# Editing a minibinder against an alphaproteobacterial protein

The target is a protein of unassigned function from Alphaproteobacteria, possibly just one domain of it.

Target sequence: MAIRATAKPDDWKRLPFAAMSPIPYRAAFDPAQFAELAKGLRPEVMEDKWFIYLDGLDLCFHRSWTGLGVYRVGFERHGETYRVVSALCAEPMLATHGAEYQARCLDFLVENLLLGGSKPFPRPADVAESAPGAFQHGFSGSGYREVPVVRRPWWTFWR

Starting minibinder: MKLTPEEEEKFRSVMREVLARAMEMDPYELLEKGTDEEVDEDSPLFELIKEALDNLAFEYYALLAAAGKNPTEESRRRIKNFLLKLAVEVIKKQ

Here is the predicted structure of the unmutated complex.
């Protein structure tokens, strides 16, 4: 059984969170799942695009290259369940993509990067890619299967 | 997108060096070094570099916005152009 080292807040470059707004991400996890979430993700190679760590009961998501704080997810424990009670996204990210798209991206990160899932990447349906998979590689660092998301192109996230 | 192993190695080599040089600068320094000089090359590898550096330029834009510097789309474009110039310099060294 491989043991993933727990990422700590000072393990990597991180910049303070600036103005953030809520996004409609909701989920609940059992204690074993939450223990995996709590390990976060420490970048090891250039392709690792996210630095993720738990600060108290807030799971914090930063871009690994710049330290930009993107998501902050607050949990509460209710019996044998850890519930997401708040999910915040940096406001510049919301200026290009709406809150619903950001919540789908956050769900993708939680499920795939932290829990070992294989959910399809939510690629915006009207994004013209310069090369196949380039959009996903820039966001996740990996080649997951993609599904189009019709409403908002991810690339407006970057513009 | 699927890259040959050779293409992946070239992409990583160029991006690693560009990122290393960019990380020596804070976002304000990058804003000052921004340029209207456009760079473009007709190759699949360069198109991937453009996409990655477009993403990186947006991250710097977001950081400048968070710092209250009120960056514009022109600021973002100018930063991207500077990063692309770095990429071309790295490619020419190889």
């Amino acid at each position: 059984m491989a043991i993933r080292a727990t990422a700590k807040p000072d393990d990597w470059k991180r910049l303070p969170f600036a103005a953030m707004s809520p996004i409609p991400y909701r989920a609940a996890f059992d204690p074993a799942q939450f223990a995996e979430l709590a390990k976060g993700l420490r970048p090891e190679v250039m392709e690792d695009k996210w630095f993720i760590y738990l600060d108290g009961l807030d799971l914090c998501f930063h871009r690994s290259w710049t330290g930009l704080g993107v998501y902050r997810v607050g949990f509460e424990r209710h019996g044998e369940t850890y519930r997401v009670v708040s999910a915040l996204c940096a406001e510049p990210m919301l200026a290009t993509h709406g809150a619903e798209y950001q919540a789908r991206c956050l769900d993708f990160l939680v499920e795939n990067l932290l829990l070992g899932g294989s959910k399809p990447f939510p690629r915006p349906a009207d994004v013209a890619e310069s090369a196949p998979g380039a959009f996903q590689h820039g966001f996740s660092g990996s080649g997951y299967r993609e599904v189009p998301v019709v409403r908002r192109p991810w690339w407006t996230f970057w513009r | 997108m699927k890259l040959t192993p050779e293409e992946e190695e070239k992409f990583r080599s160029v991006m690693r060096e560009v990122l290393a040089r960019a990380m020596e600068m804070d976002p304000y320094e990058l804003l000052e070094k921004g340029t209207d000089e456009e760079v473009d090359e007709d190759s699949p590898l360069f198109e991937l570099i453009k996409e990655a550096l477009d993403n990186l330029a947006f991250e710097y834009y977001a950081l400048l916005a968070a710092a209250g510097k009120n960056p514009t789309e022109e600021s973002r474009r100018r930063i991207k152009n500077f990063l692309l110039k770095l990429a071309v310099e790295v490619i020419k060294k190889q």

All structures and binding outcomes here are computer predictions, not measurements.

## Along the binder's helices

Q: What does Leu48Tyr do to the starting binder?

A: It is expected to enhance affinity, and this mutant becomes the template for further edits. Leu48, in helix 3, has no steady contact with the target. Tyrosine hydrogen-bonds to the backbone of the target's Pro132 and lies against Gly133 and Ala134, so its reach and hydroxyl probably both help. The binder also shifts, bringing its Met1 and Phe11 against the target's His137, while its Arg16 replaces Arg12 and Met15 on the target's Met46.

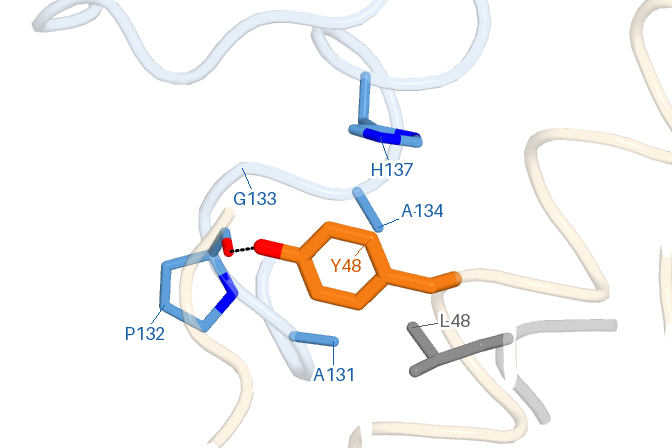
Leu48Tyr, with the old side chain in gray, the new one in orange and target residues, including Pro132, Gly133 and Ala134, in blue. Throughout, dashed lines are the polar contacts of just the one model drawn; a bond that most other predictions lack is treated as absent in the text.

Q: How does Leu19Phe/Glu51Leu compare?

A: The predicted effect is negative, so the template stays. In helix 1, Phe19 rests on the target's Trp65 just as leucine does. In helix 3, Leu51 keeps glutamate's contact with the target's Ala134 but trades Phe135 for Ala131. The binder's Phe58 gains the target's Thr96, while Met1 loses His137. Added hydrophobicity brings no net benefit here, though neither edit can be blamed individually.

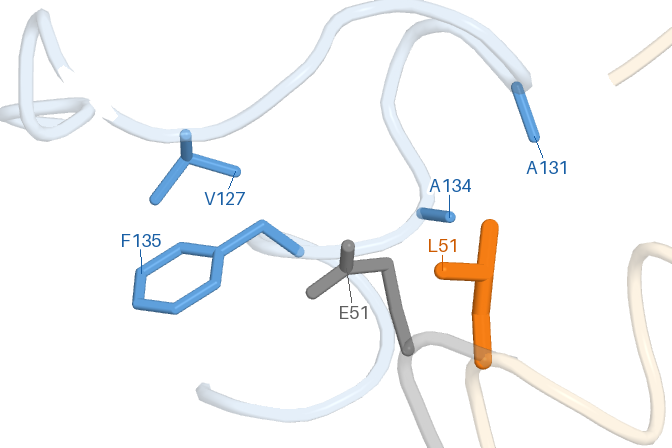
Glu51Leu near the target's Ala131, Ala134 and Phe135.

Q: What about Ala65Ile, farther along helix 3?

A: This edit is predicted to improve binding and is carried forward. Alanine only grazes the target's Pro92, whereas isoleucine sits against it. A larger nonpolar side chain plausibly covers the proline ring better. The binder's Asn55 also gains a hydrogen bond to the backbone of the target's Gly138.

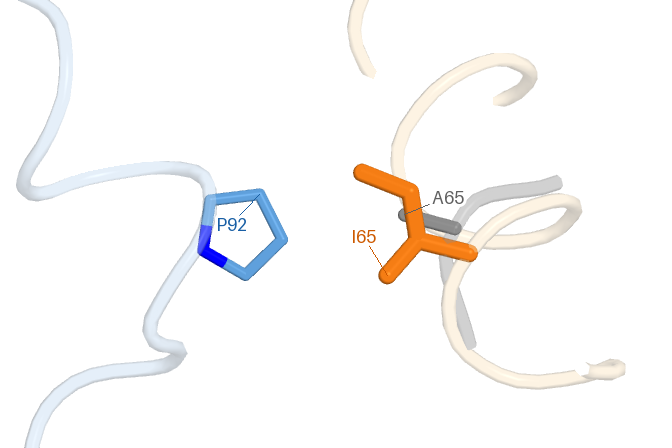
Ala65Ile beside the target's Pro92.

## The target's Arg63 patch and its surroundings

Q: What happens when Glu59Asp shortens an acid in helix 3?

A: The mutant is inferior by the score and is dropped. Both acids contact the target's Arg63, Thr66 and Leu68, forming a salt bridge with the arginine and a hydrogen bond with the threonine, so these contacts do not explain the result. Nearby, the binder's Leu56 gains the target's Trp65, but Asn55 loses its hydrogen bond to Gly138, which may be part of the cost.

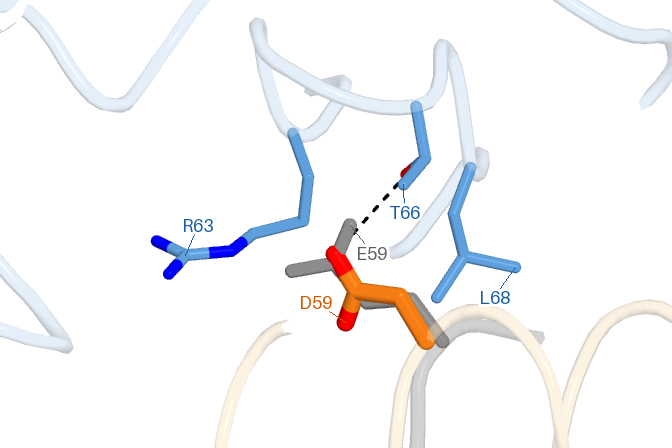
Glu59Asp with the target's Arg63, Thr66 and Leu68.

Q: And the same edit within Met23Asp/Asn55Asp/Glu59Asp?

A: The combination is predicted to be advantageous, and all three edits enter the template. In helix 1, Met23 hardly reaches the target's Trp65, whereas Asp23 forms a salt bridge with Lys13. Asp55 exchanges asparagine's hydrogen bond to the target's Gly138 for salt bridges with Lys49 and Arg63. Asp59 keeps glutamate's partners, and Leu56 again meets Trp65.

Since Glu59Asp alone is predicted to be unfavorable, the gain probably depends on the other new acids pairing with the target's positive charges. Their separate shares are unknown.

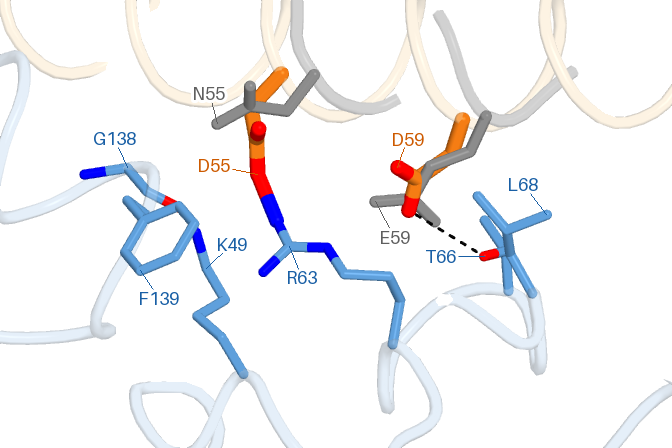
Asn55Asp and Glu59Asp among the target's Lys49, Arg63, Thr66 and Leu68.

Q: Does reversing a charge with Glu47Arg matter?

A: It is predicted to be tolerated, with no clear change, and the template is kept. The binder's Glu47, in helix 3, hydrogen-bonds to the target's Ser130 and touches Ala131. Arginine keeps only the Ala131 contact, suggesting that neither the bond nor the negative charge is essential.

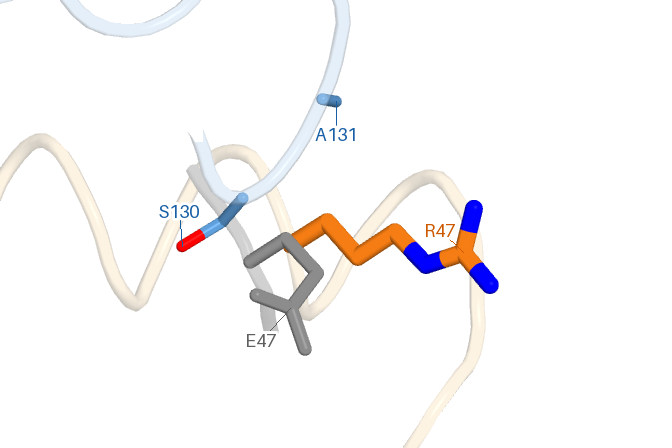
Glu47Arg next to the target's Ser130 and Ala131.

Q: How does Phe11Glu/Asp59Leu fare?

A: It is expected to reduce affinity sharply and is discarded. In helix 1, Glu11 replaces phenylalanine's packing against the target's His137 with a hydrogen bond. Leu59 still touches the target's Arg63, Thr66 and Leu68, but can form neither the salt bridge nor the hydrogen bond.

The binder moves, and its Met15, Asp55 and Leu56 lose the target's Met46, Lys49 and Trp65, respectively. Removing an acid beside Arg63 is a plausible cause, though Phe11Glu may contribute.

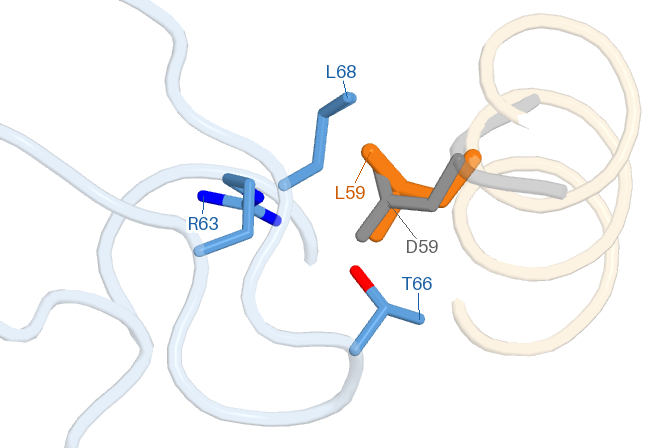
Asp59Leu facing the target's Arg63, Thr66 and Leu68.

Q: What comes of Ala20Asp/Tyr60Thr?

A: The predicted effect is strongly negative, leaving the template unchanged. Position 20, in helix 1, has no lasting target contact with either side chain. Tyr60, in helix 3, leans on the target's Thr66, a contact the smaller threonine loses. As the binder shifts, Asp55 parts from the target's Lys49 and Leu56 from Trp65. The ring may help seat the helix, but Asp20 could also disturb the binder itself.

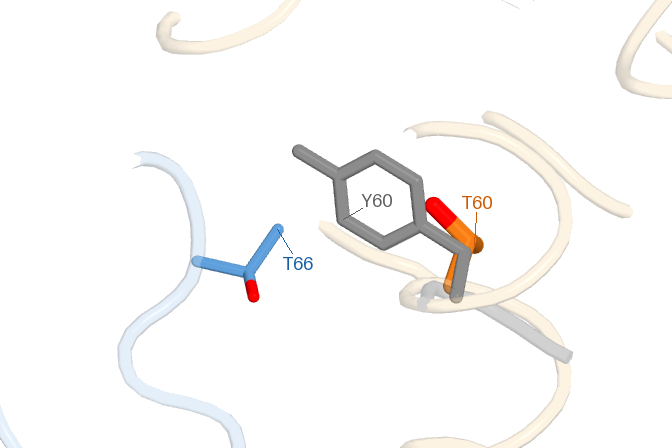
Tyr60Thr beside the target's Thr66.

## The target's Pro92 patch and the binder's periphery

Q: What is the effect of Ala62Val in helix 3?

A: This mutant is superior by the score and becomes the template. Alanine touches the target's Leu68 and Pro92, and valine adds Met93. With a shift in position, the binder's Ala66 also reaches Pro92. Valine's two extra methyl groups appear to fill this nonpolar patch more completely.

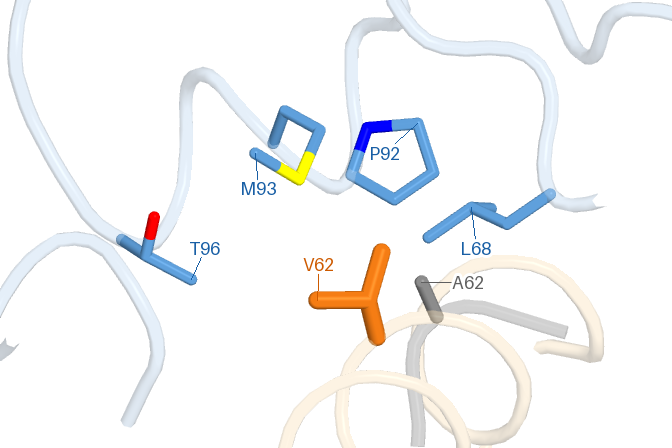
Ala62Val among the target's Leu68, Pro92, Met93 and Thr96.

Q: What does Asp26Gly/Val90Ala change?

A: The pair is expected to enhance affinity, and both edits are kept. Position 26 lies in a loop and position 90 in helix 4, and neither contacts the target steadily before or after, so contacts offer no explanation. The binder does settle differently, perhaps through a change in loop flexibility or internal packing.

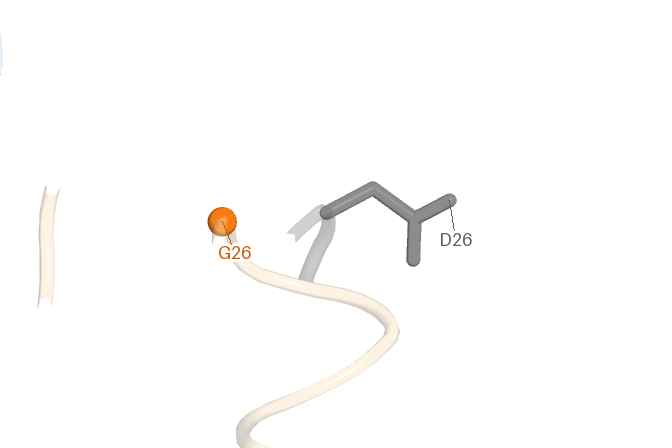
Asp26Gly, with no target residue close enough to be drawn.

## The target's Trp65 and the face of helix 3

Q: What if Leu56Phe puts a ring into helix 3?

A: It is predicted to impair binding, so leucine stays. Leu56 rests on the target's Trp65, and phenylalanine touches both Trp65 and Thr66. The binder shifts, and its Phe11 meets the target's Trp154. These extra contacts do not account for the decline, though the bulkier ring may push the helix into a poorer fit.

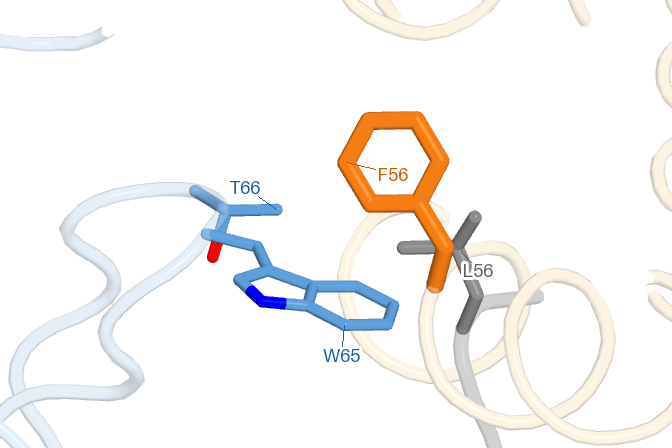
Leu56Phe against the target's Trp65 and Thr66.

Q: How does Met15Glu/Asp59Glu/Ala66Ser turn out?

A: It is predicted to be very damaging and is set aside. In helix 1, Glu15 keeps methionine's contact with the target's Trp65 but trades Met46 for a salt bridge with Lys49. Glu59 keeps aspartate's partners. The binder's Ser66 loses alanine's contact with the target's Pro92 and only brushes Ala18.

In the shifted complex, the binder's Asp55 loses Lys49 and Ala52 loses Trp65, while Arg12 gains packing against the target's Glu47. Glu15 may simply take Lys49 from Asp55 while two nonpolar contacts are sacrificed, but the edits cannot be separated.

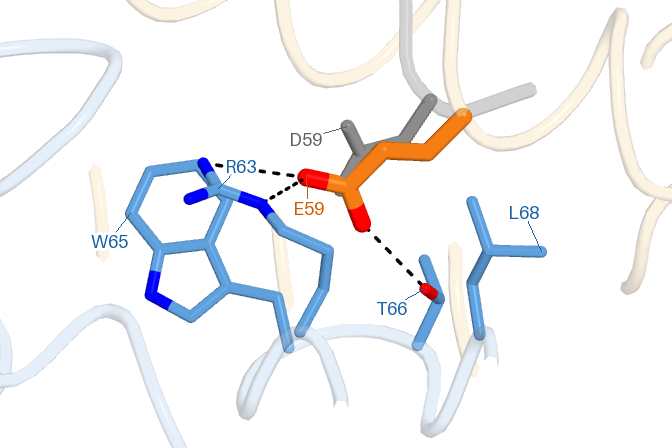
Asp59Glu with the target's Arg63, Trp65, Thr66 and Leu68.

Q: And Met15Phe on its own?

A: The predicted effect is about neutral, and the template keeps methionine. Both side chains lie against the target's Met46 and Trp65, suggesting that either large nonpolar group suits this spot. The binder readjusts: Asp55 gains the target's Trp65, while Leu19, Ala52 and Asp59 lose Met46, Trp65 and Leu68, respectively.

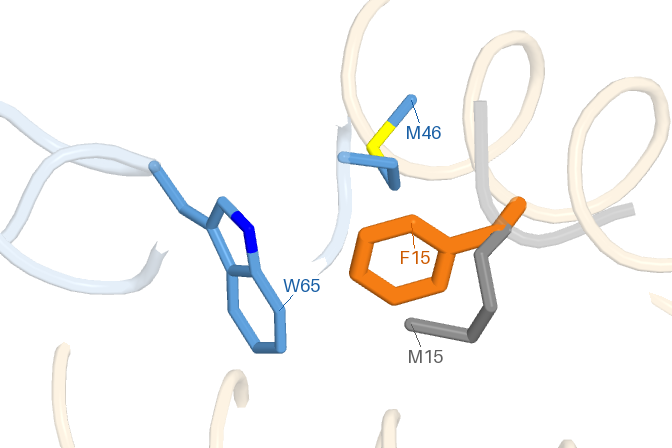
Met15Phe by the target's Met46 and Trp65.

Q: What does Asp59Tyr do?

A: This edit is expected to reduce affinity greatly and is not kept. Of aspartate's partners on the target, tyrosine retains only Leu68. The Arg63 salt bridge and Thr66 hydrogen bond disappear, and the binder adopts a different orientation. Lost charge and added bulk could both matter, and the Leu59 mutant is consistent with a need for an acid here.

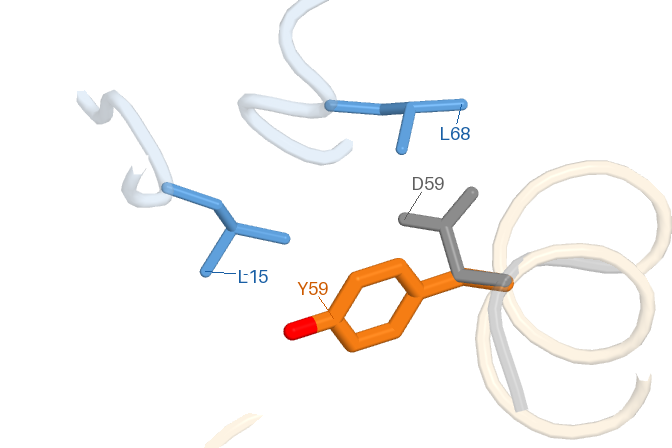
Asp59Tyr near the target's Leu15 and Leu68, with the old binder laid onto the new pose.

Q: What about Phe58Met, next door in helix 3?

A: It is predicted to be tolerated without a clear gain, so Phe58 remains. Phenylalanine touches the target's Met93 and Thr96, while methionine keeps only Thr96 as the binder shifts. An aromatic ring seems dispensable here.

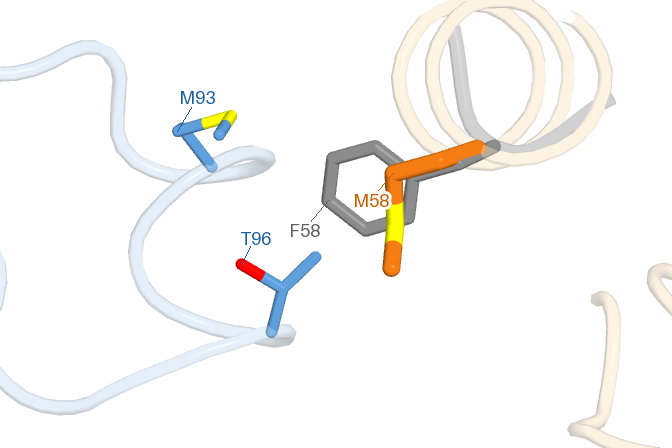
Phe58Met beside the target's Met93 and Thr96.

## The whole interface

The best design is the template reached with Asp26Gly/Val90Ala. Its interface is confidently modelled, and it is far superior to the starting binder by the score. In full, it carries Met23Asp/Asp26Gly/Leu48Tyr/Asn55Asp/Glu59Asp/Ala62Val/Ala65Ile/Val90Ala.

Final sequence: MKLTPEEEEKFRSVMREVLARADEMGPYELLEKGTDEEVDEDSPLFEYIKEALDDLAFDYYVLLIAAGKNPTEESRRRIKNFLLKLAVEAIKKQ

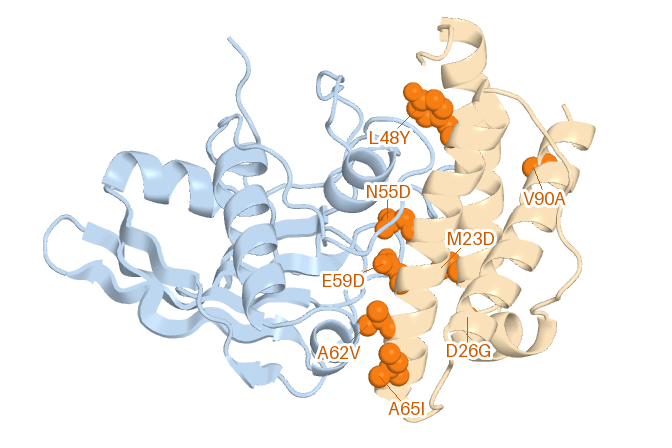
The final complex, with the target in pale blue, the binder in pale orange and the side chains that differ from the start as orange spheres.

The predictions favor acids facing the target's basic residues. Binder position 59 pairs with Arg63 and Thr66, Asp55 with Lys49 and Arg63, and Asp23 with Lys13. Aspartate at 59 is favored only as part of that trio. The binder's Arg12 adds a salt bridge to the target's Glu47.

Around these charges, the models favor nonpolar packing. The binder's Val62, Ile65 and Ala66 cover the target's Pro92, and Met15, Leu19 and Leu56 meet Trp65. Binder position 15 accepts methionine or phenylalanine, as does position 58. Tyrosine is favored over leucine at 48, although it is not among the final model's steady contacts.

The predictions argue against removing the acid at binder position 59 or enlarging Leu56 to phenylalanine. Less certainly, because the edits come in combinations, they discourage shrinking the binder's Tyr60 or making its positions 11, 15 and 66 polar.